A binder for this site on an FlhC family transcriptional regulator from Chromatiaceae faces a mixed surface. Greasy side chains lie among charged and polar ones, and the problem is to shield the former from water without burying the latter unpartnered.

Target sequence: MSTLERHHRFALAIRLIGHHTKLSIVHAATAVRLETLRRLYREIHERPPRGGPLANSVGTVAKTRGQQAHASLFARLYLARQGPVLDQAIDYLALTDAYDLYLALLPGGSRPLLPINLAWAVASDLRSGQASFSRCPRCDVQYLLMHTGSLGLRCPICALYVRA

Starting 90-residue helical minibinder: MSDRERRARFFEELAENATSDEEREIASIGELLLFLGELADNPEAREKFREFFRENPDSPTAEDILELLGVFMPGDEEEFLELLRRLRNR

Predicted starting complex, target first:
Amino acid sequence: MSTLERHHRFALAIRLIGHHTKLSIVHAATAVRLETLRRLYREIHERPPRGGPLANSVGTVAKTRGQQAHASLFARLYLARQGPVLDQAIDYLALTDAYDLYLALLPGGSRPLLPINLAWAVASDLRSGQASFSRCPRCDVQYLLMHTGSLGLRCPICALYVRA
Amino acid sequence: MSDRERRARFFEELAENATSDEEREIASIGELLLFLGELADNPEAREKFREFFRENPDSPTAEDILELLGVFMPGDEEEFLELLRRLRNR
């Protein structure tokens, strides 16, 4: 690994830790040793990182149409950054760039309903086929279709229309 | 009425009929998703998106986003800025 590549991997680790990314994900993305990542996390956040398992799929965690809409926005940006071949290894730079852009594009006053660890689950699900893009025939929006979980196969935008 | 105007009216009506801040937000995200869908149909825009982030490894700013979208939708910059203004006030 070149010196320049090591620099870029460390810079990516700092970005991911800034978002409270689980360190197992940061390690997978950067190859930086876990001991170093734990130290860095404490330097940035002044507390230890949270443990716990990774989500099996985004559909089992996302419970609301708002979460589906947020996941769809992230997924669209991730597709734009990574490119259309999503069944290959996760491009962690593309994931991180898309997440930063997702946060920047949220409507004013909006709270981010998609934590980065769930955004990772979106990328993982797109890779495995547990989620995919679908185009709504009514509003023409491309949204994230979660093949598991309780939200079903409907567009999160048009779900508002059905209630009215 | 153009397709863009019809779509803008659709999302505005959806936001006007929203019963909560969450529903209004979903309408705004839907309209943003529609604009961003044009990125996926343009391979040149995707490559410029990648180049932009290679040159700016820190978190993007609002100005970075506007520059990026201006590249993706040349000639539509004023329409996009109006969209962002509407979403902020919605």
């Amino acid at each position: 690994m070149s010196t320049l590549e090591r620099h870029h991997r460390f810079a990516l680790a700092i970005r991911l830790i800034g978002h409270h990314t689980k360190l197992s994900i940061v390690h997978a993305a950067t190859a930086v040793r876990l001991e170093t990542l734990r130290r860095l996390y404490r330097e940035i956040h002044e507390r230890p990182p949270r443990g716990g398992p990774l989500a099996n799929s985004v559909g089992t965690v996302a419970k609301t149409r708002g979460q589906q809409a947020h996941a769809s926005l992230f997924a669209r940006l991730y597709l734009a950054r990574q490119g259309p071949v999503l069944d290959q290894a996760i491009d962690y730079l593309a994931l991180t760039d898309a997440y930063d852009l997702y946060l920047a594009l949220l409507p004013g006053g909006s709270r981010p309903l998609l934590p980065i660890n769930l955004a990772w689950a979106v990328a993982s699900d797109l890779r495995s086929g547990q989620a995919s893009f679908s185009r709504c025939p009514r509003c023409d929006v491309q949204y994230l279709l979660m093949h598991t979980g309780s939200l079903g196969l409907r567009c999160p935008i048009c779900a508002l229309y059905v209630r009215a | 009425m153009s397709d863009r105007e019809r779509r803008a009216r659709f999302f505005e009506e959806l936001a006007e009929n929203a019963t909560s801040d969450e529903e209004r937000e979903i309408a705004s995200i839907g309209e943003l998703l529609l604009f961003l869908g044009e990125l996926a149909d343009n391979p040149e825009a995707r490559e410029k998106f990648r180049e932009f982030f290679r040159e700016n490894p820190d978190s993007p700013t609002a100005e970075d986003i506007l520059e990026l979208l201006g590249v993706f939708m040349p000639g539509d910059e004023e329409e996009f800025l109006e969209l962002l203004r509407r979403l902020r006030n919605r």

All structures and binding effects here are computed, and none is measured. Each step edits the best binder so far, called the parent.

Q: What does L34Y/S59A/P74E do, with edits in helix 2, a loop and helix 4?

A: It gives a predicted gain and becomes the parent. Leu34 packs against target Asp140 and Val141, whereas Tyr34 only grazes Cys139 and Val141. Neither other position makes lasting contact. The binder shifts, bringing its Leu68 onto target Leu101 and its Phe72 onto target Leu77, and moving its Arg50 away from like-charged target Arg81. The new pose may explain the gain, but no single edit can be credited.

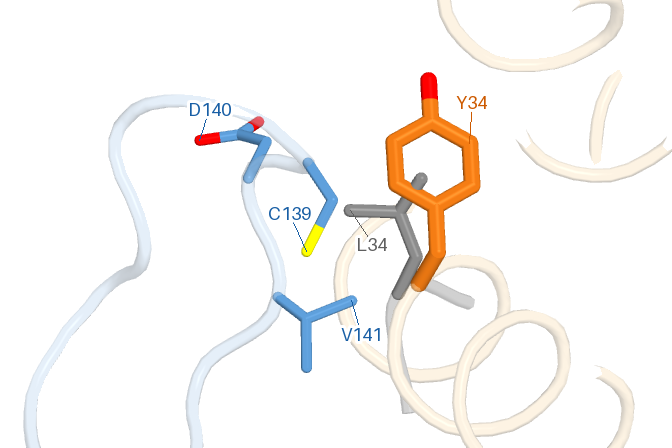
L34Y near target Cys139, Asp140 and Val141, with the old side chain gray, the new one orange and target residues blue. Each close-up shows one of several predicted models, with close polar atoms joined by dashes; the text counts only contacts that most of the models share.

Q: How does E13L/E25D/I29Q/F72I fare, spanning helices 1, 2 and 4?

A: The modelled interaction gets weaker, so the parent stays. Leu13 loses a faint touch on target Tyr161, while Asp25 keeps the hydrogen bonds to target His70 and Ser110. Polar Gln29 gives up target Ala69, and Ile72, though it meets target Ala80, misses Leu77, Asp97 and Ala98. Reduced nonpolar packing is a plausible cause.

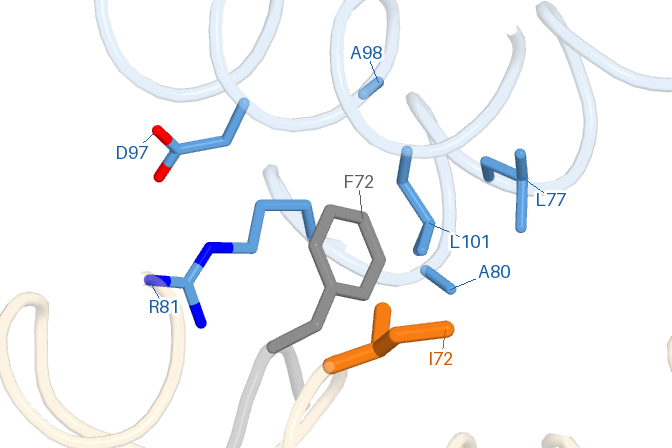
F72I beside target Leu77, Ala80, Arg81, Asp97, Ala98 and Leu101.

Q: What about F72A alone, in helix 4?

A: This is predicted to impair binding and is dropped. Ala72 retains the backbone hydrogen bond to target Arg81, but loses the ring's packing on Leu77, Arg81, Asp97, Ala98 and Leu101. In this pose, the bulky side chain appears to matter.

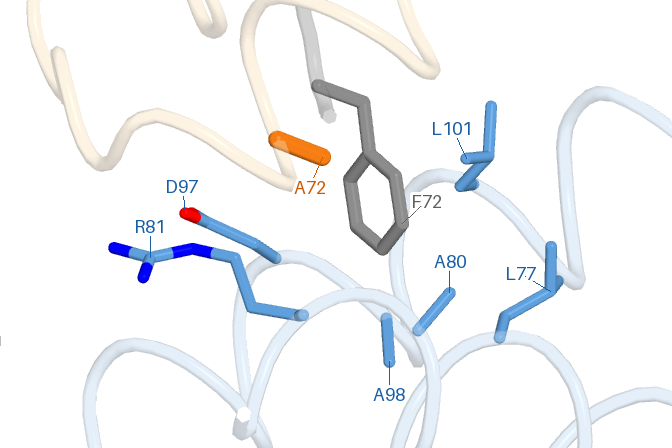
F72A with target Leu77, Ala80, Arg81, Asp97, Ala98 and Leu101.

Q: What follows from I29A/L33F/E77S/L87E, in helices 2 and 5?

A: A large predicted loss follows, and the parent stands. Ile29 rests on target Ala69 and His70, but Ala29 hardly reaches Ala69. Phe33 exchanges target Arg76 for Ile157. Ser77 trades a salt bridge with target Arg15 for hydrogen bonds to Arg81 and Asp97, and position 87 stays out of contact. A poorer fit along helix 2 may contribute.

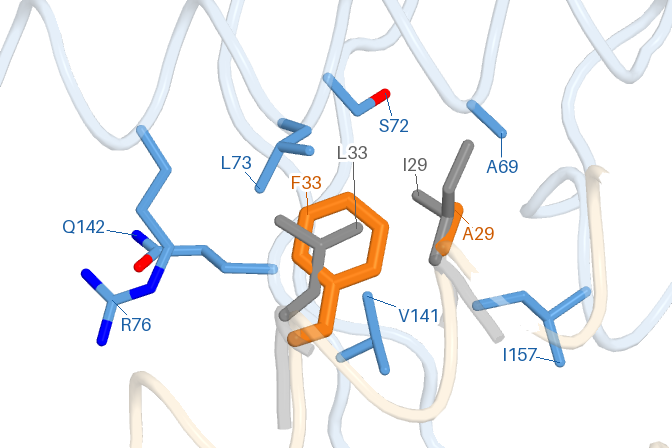
L33F and I29A among target Ala69, Ser72, Leu73, Arg76, Val141, Gln142 and Ile157.

Q: Does L36A, in helix 2, make a difference?

A: Predicted binding is essentially unchanged, and the parent keeps its leucine. Leu36 only brushes target Leu73, Arg76 and Leu77 here, so trimming it probably sacrifices little.

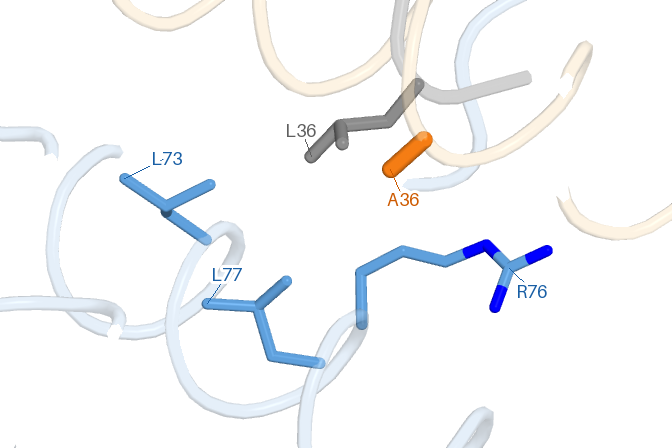
L36A near target Leu73, Arg76 and Leu77.

Q: What happens with L14W, in helix 1?

A: The modelled interaction gets stronger, and the edit is carried forward. Leu14 packs on target Leu160 and Tyr161, while Trp14 covers Ile157 and Tyr161. The broad indole ring likely suits this hydrophobic patch. The pose also moves, setting binder Ile29 on target Leu73 and breaking binder Glu23's salt bridge with target Arg163, so the benefit may be partly indirect.

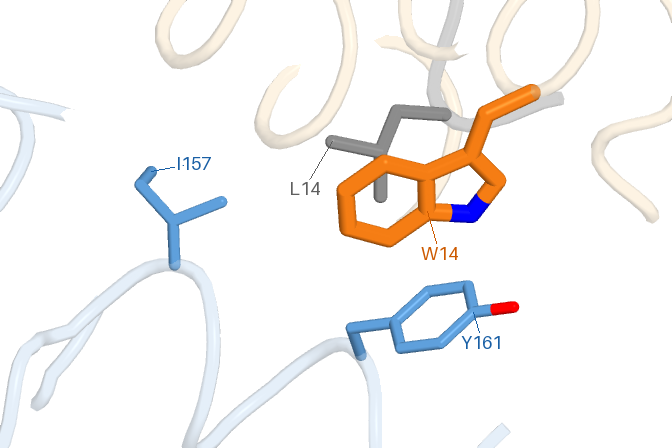
L14W at target Ile157 and Tyr161, with the old binder laid onto the new pose.

Q: Where does W14L/S28F/Y34L/I65V lead, across helices 1, 2 and 4?

A: It is predicted to impair binding greatly and is discarded. The pose shifts, and Leu14 swaps target Ile157 for Leu160. Phe28 gains packing on target Pro107, Leu34 keeps Asp140, and the shorter Val65 holds Leu105 but loses Leu101. The result fits the preference for Trp14, though the other edits may share the cost.

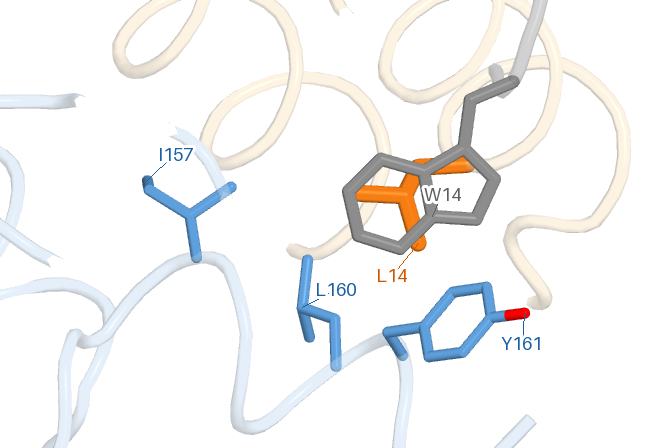
W14L at target Ile157, Leu160 and Tyr161, with the old binder laid onto the new pose.

Q: What is the effect of R7H/F10Y/R50Y/I65F, in helices 1, 3 and 4?

A: The predicted loss is large, so the parent is retained. His7 touches target Asp140 but lacks arginine's salt bridge to it. Tyr10 leaves target Tyr161 for Cys139 and a hydrogen bond to the Arg138 backbone. Tyr50 moves from target Gly83 to Ala80, and Phe65 adds Leu77. As the pose shifts, binder Gly37 and Asp41 lose their hydrogen bonds to target Gln142. These lost polar links may outweigh the added packing.

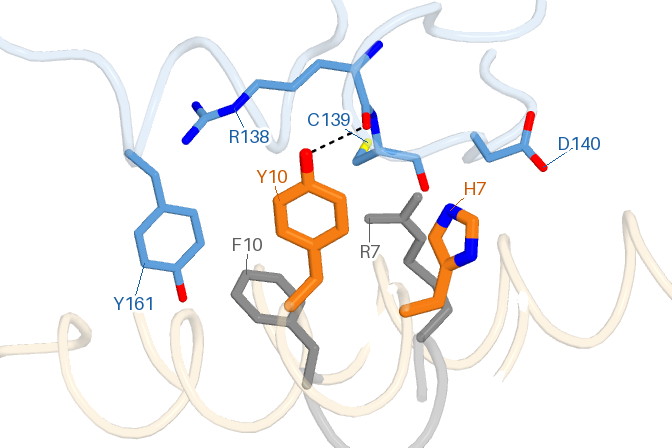
R7H and F10Y near target Arg138, Cys139, Asp140 and Tyr161.

Q: And D3R/S28L/L33I/R46L, spread over helices 1 to 3?

A: This step is predicted to improve binding and supplies the new parent. Arg3 forms a salt bridge with target Asp140 that Asp3 cannot, despite lying near the positive Arg135. Leu28 packs on target Pro107, which serine only skims. Ile33 keeps target Ser72, Leu73 and Val141, and Leu46 lightly touches Ala80. Charge pairing and nonpolar cover could both help, but their effects are not separated.

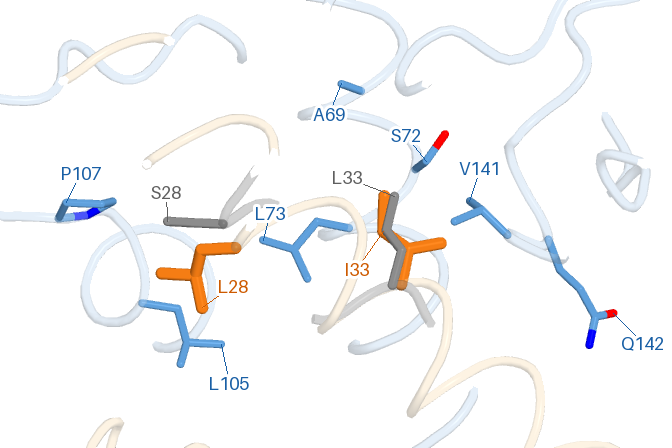
L33I and S28L among target Ala69, Ser72, Leu73, Leu105, Pro107, Val141 and Gln142.

Q: How does D41E, in helix 2, compare?

A: The modelled interaction holds about level, and Asp41 stays. Either carboxylate forms a salt bridge with target Arg135 and a hydrogen bond with Gln142, suggesting room for both lengths.

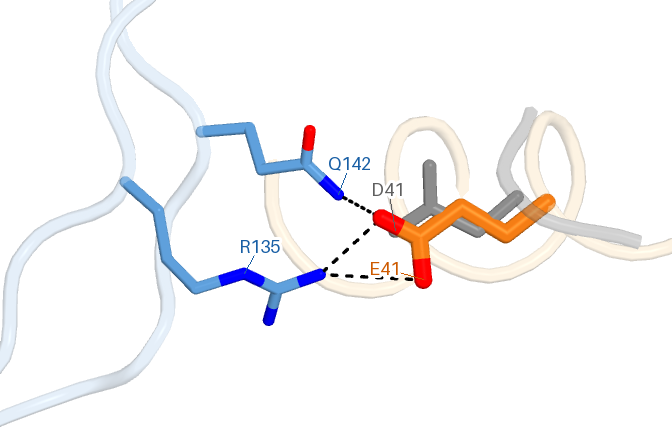
D41E beside target Arg135 and Gln142.

Q: What comes of F49L, in helix 3?

A: It brings a predicted loss and is set aside. Phe49 packs on target Ala80, but Leu49 makes no lasting contact. Binder Phe53 also loses target Leu101, and binder Leu32 loses target Leu105, so the ring may support neighboring packing as well.

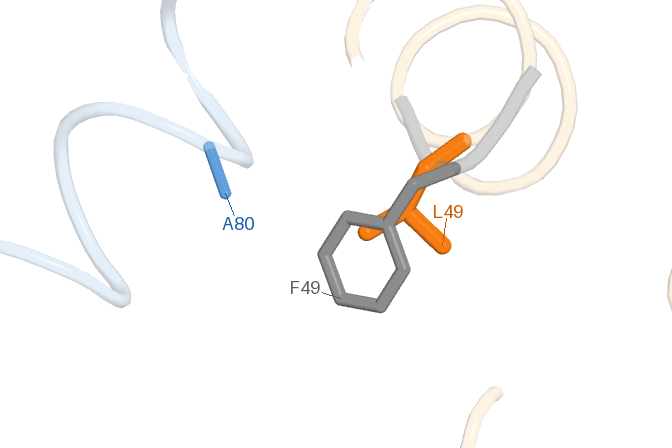
F49L next to target Ala80.

Q: What does P60E do, in the loop before helix 4?

A: Predicted binding barely changes, and the parent remains. Pro60 just grazes target Leu101, and Glu60 has no regular partner. Binder Arg54 loses its hydrogen bonds to the target backbone while packing grows elsewhere, changes that may offset each other.

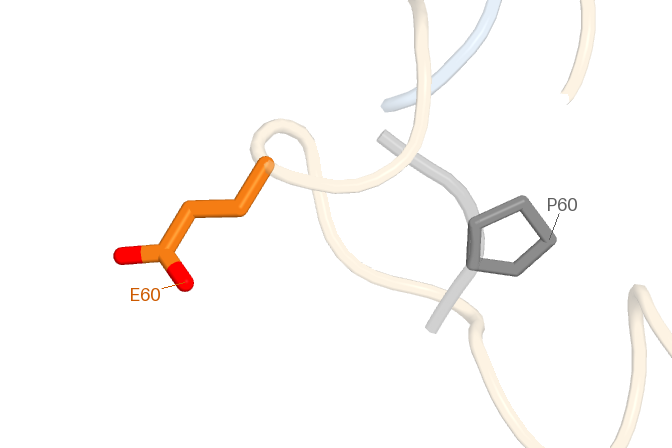
P60E, with the old binder laid onto the new pose and no target residue near enough to draw.

Q: How does N17R/I33L/R50W turn out, in helices 1 to 3?

A: The modelled interaction gets much weaker, and the edits are dropped. Arg17 turns a faint touch on target Tyr161 into packing and a hydrogen bond to its backbone. Leu33 adds target Arg76. Trp50 trades arginine's hydrogen bond to the target Ala80 backbone for broad packing from Leu77 to Leu101. However, binder Gly37 and Asp41 lose target Gln142, and Asp41 also loses Arg135, which may cost more than the packing repays.

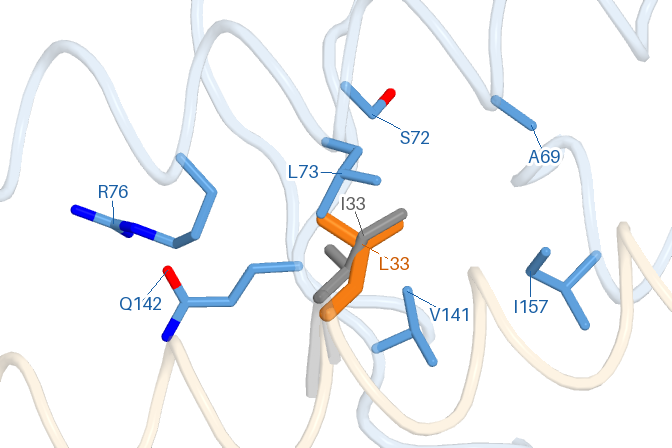
I33L among target Ala69, Ser72, Leu73, Arg76, Val141, Gln142 and Ile157.

Q: What about F10Y/I33Y/Y34A/E38P, in helices 1 and 2?

A: The predicted loss is severe, leaving the parent in place. No reliable pose emerges, so new contacts cannot explain it. In the parent, Phe10 meets target Cys139, Ile33 meets Ser72, Leu73 and Val141, and Tyr34 meets Asp140. Proline cannot keep Glu38's salt bridge to target Arg135 and might distort the helix, while Tyr33 might crowd its site.

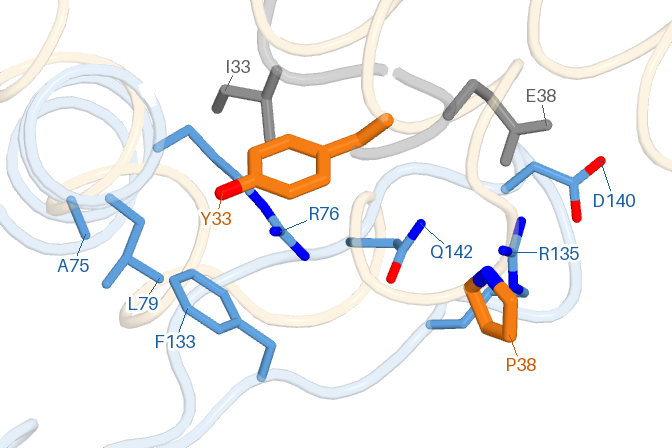
I33Y and E38P laid onto the parent's pose, near target Ala75, Arg76, Leu79, Phe133, Arg135, Asp140 and Gln142.

Q: What results from R7N/R54K/A62Y, in helices 1, 3 and 4?

A: It is predicted to impair binding and is not kept. Asn7 lacks arginine's salt bridge to target Asp140 and hydrogen bond to the Cys139 backbone. Lys54 still packs on target Arg81 but loses the hydrogen bonds to the backbone of Arg81 and Gln82. Tyr62 keeps target Leu105 but loses Ala104. Position 7 is a likely contributor, since both variants lacking its arginine fare worse, though neither isolates it.

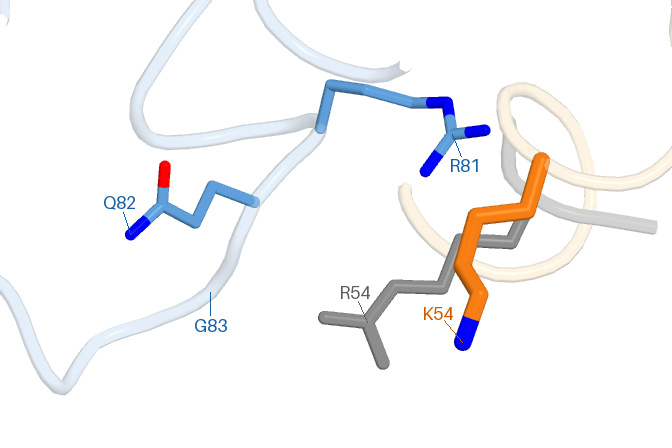
R54K beside target Arg81, Gln82 and Gly83.

The best design overall carries D3R/L14W/S28L/L33I/Y34 from the steps above, where Tyr34 comes from L34Y, together with R46L/S59A/P74E. It has a confidently modelled interface and is predicted to bind far better than the start.

Final sequence: MSRRERRARFFEEWAENATSDEEREIALIGELIYFLGELADNPEALEKFREFFRENPDAPTAEDILELLGVFMEGDEEEFLELLRRLRNR

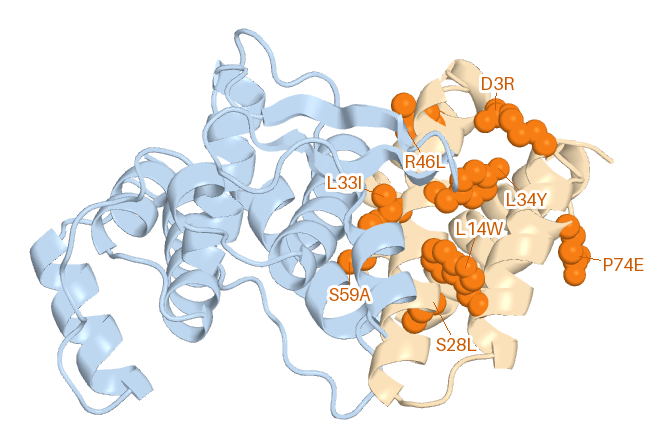
The final complex, with the target pale blue, the binder pale orange and side chains that differ from the start as orange spheres.

The predictions favor hydrophobic packing supported by specific polar pairs. Single edits give the clearest evidence: binder Trp14 over target Ile157 and Tyr161, and binder Phe49 against target Ala80, each outperform leucine. Phe72 outperforms alanine in an earlier pose, though it is not among the final contacts. Combined edits suggest keeping aliphatic side chains at binder positions 29 and 33, around target Leu73, and at 65, against target Leu101 and Leu105.

The favored design also sets binder arginines 3 and 7 against target Asp140, and binder acids 38 and 41 against target Arg135, with either Asp or Glu serving at 41. Binder Glu25 hydrogen-bonds to target His70 and Ser110. Binder positions 36 and 60 tolerate the edits tried. The predictions argue against shrinking well-packed rings, and more tentatively against aromatics at 33, proline at 38 and extra bulk that comes at the expense of the links to target Arg135 and Gln142.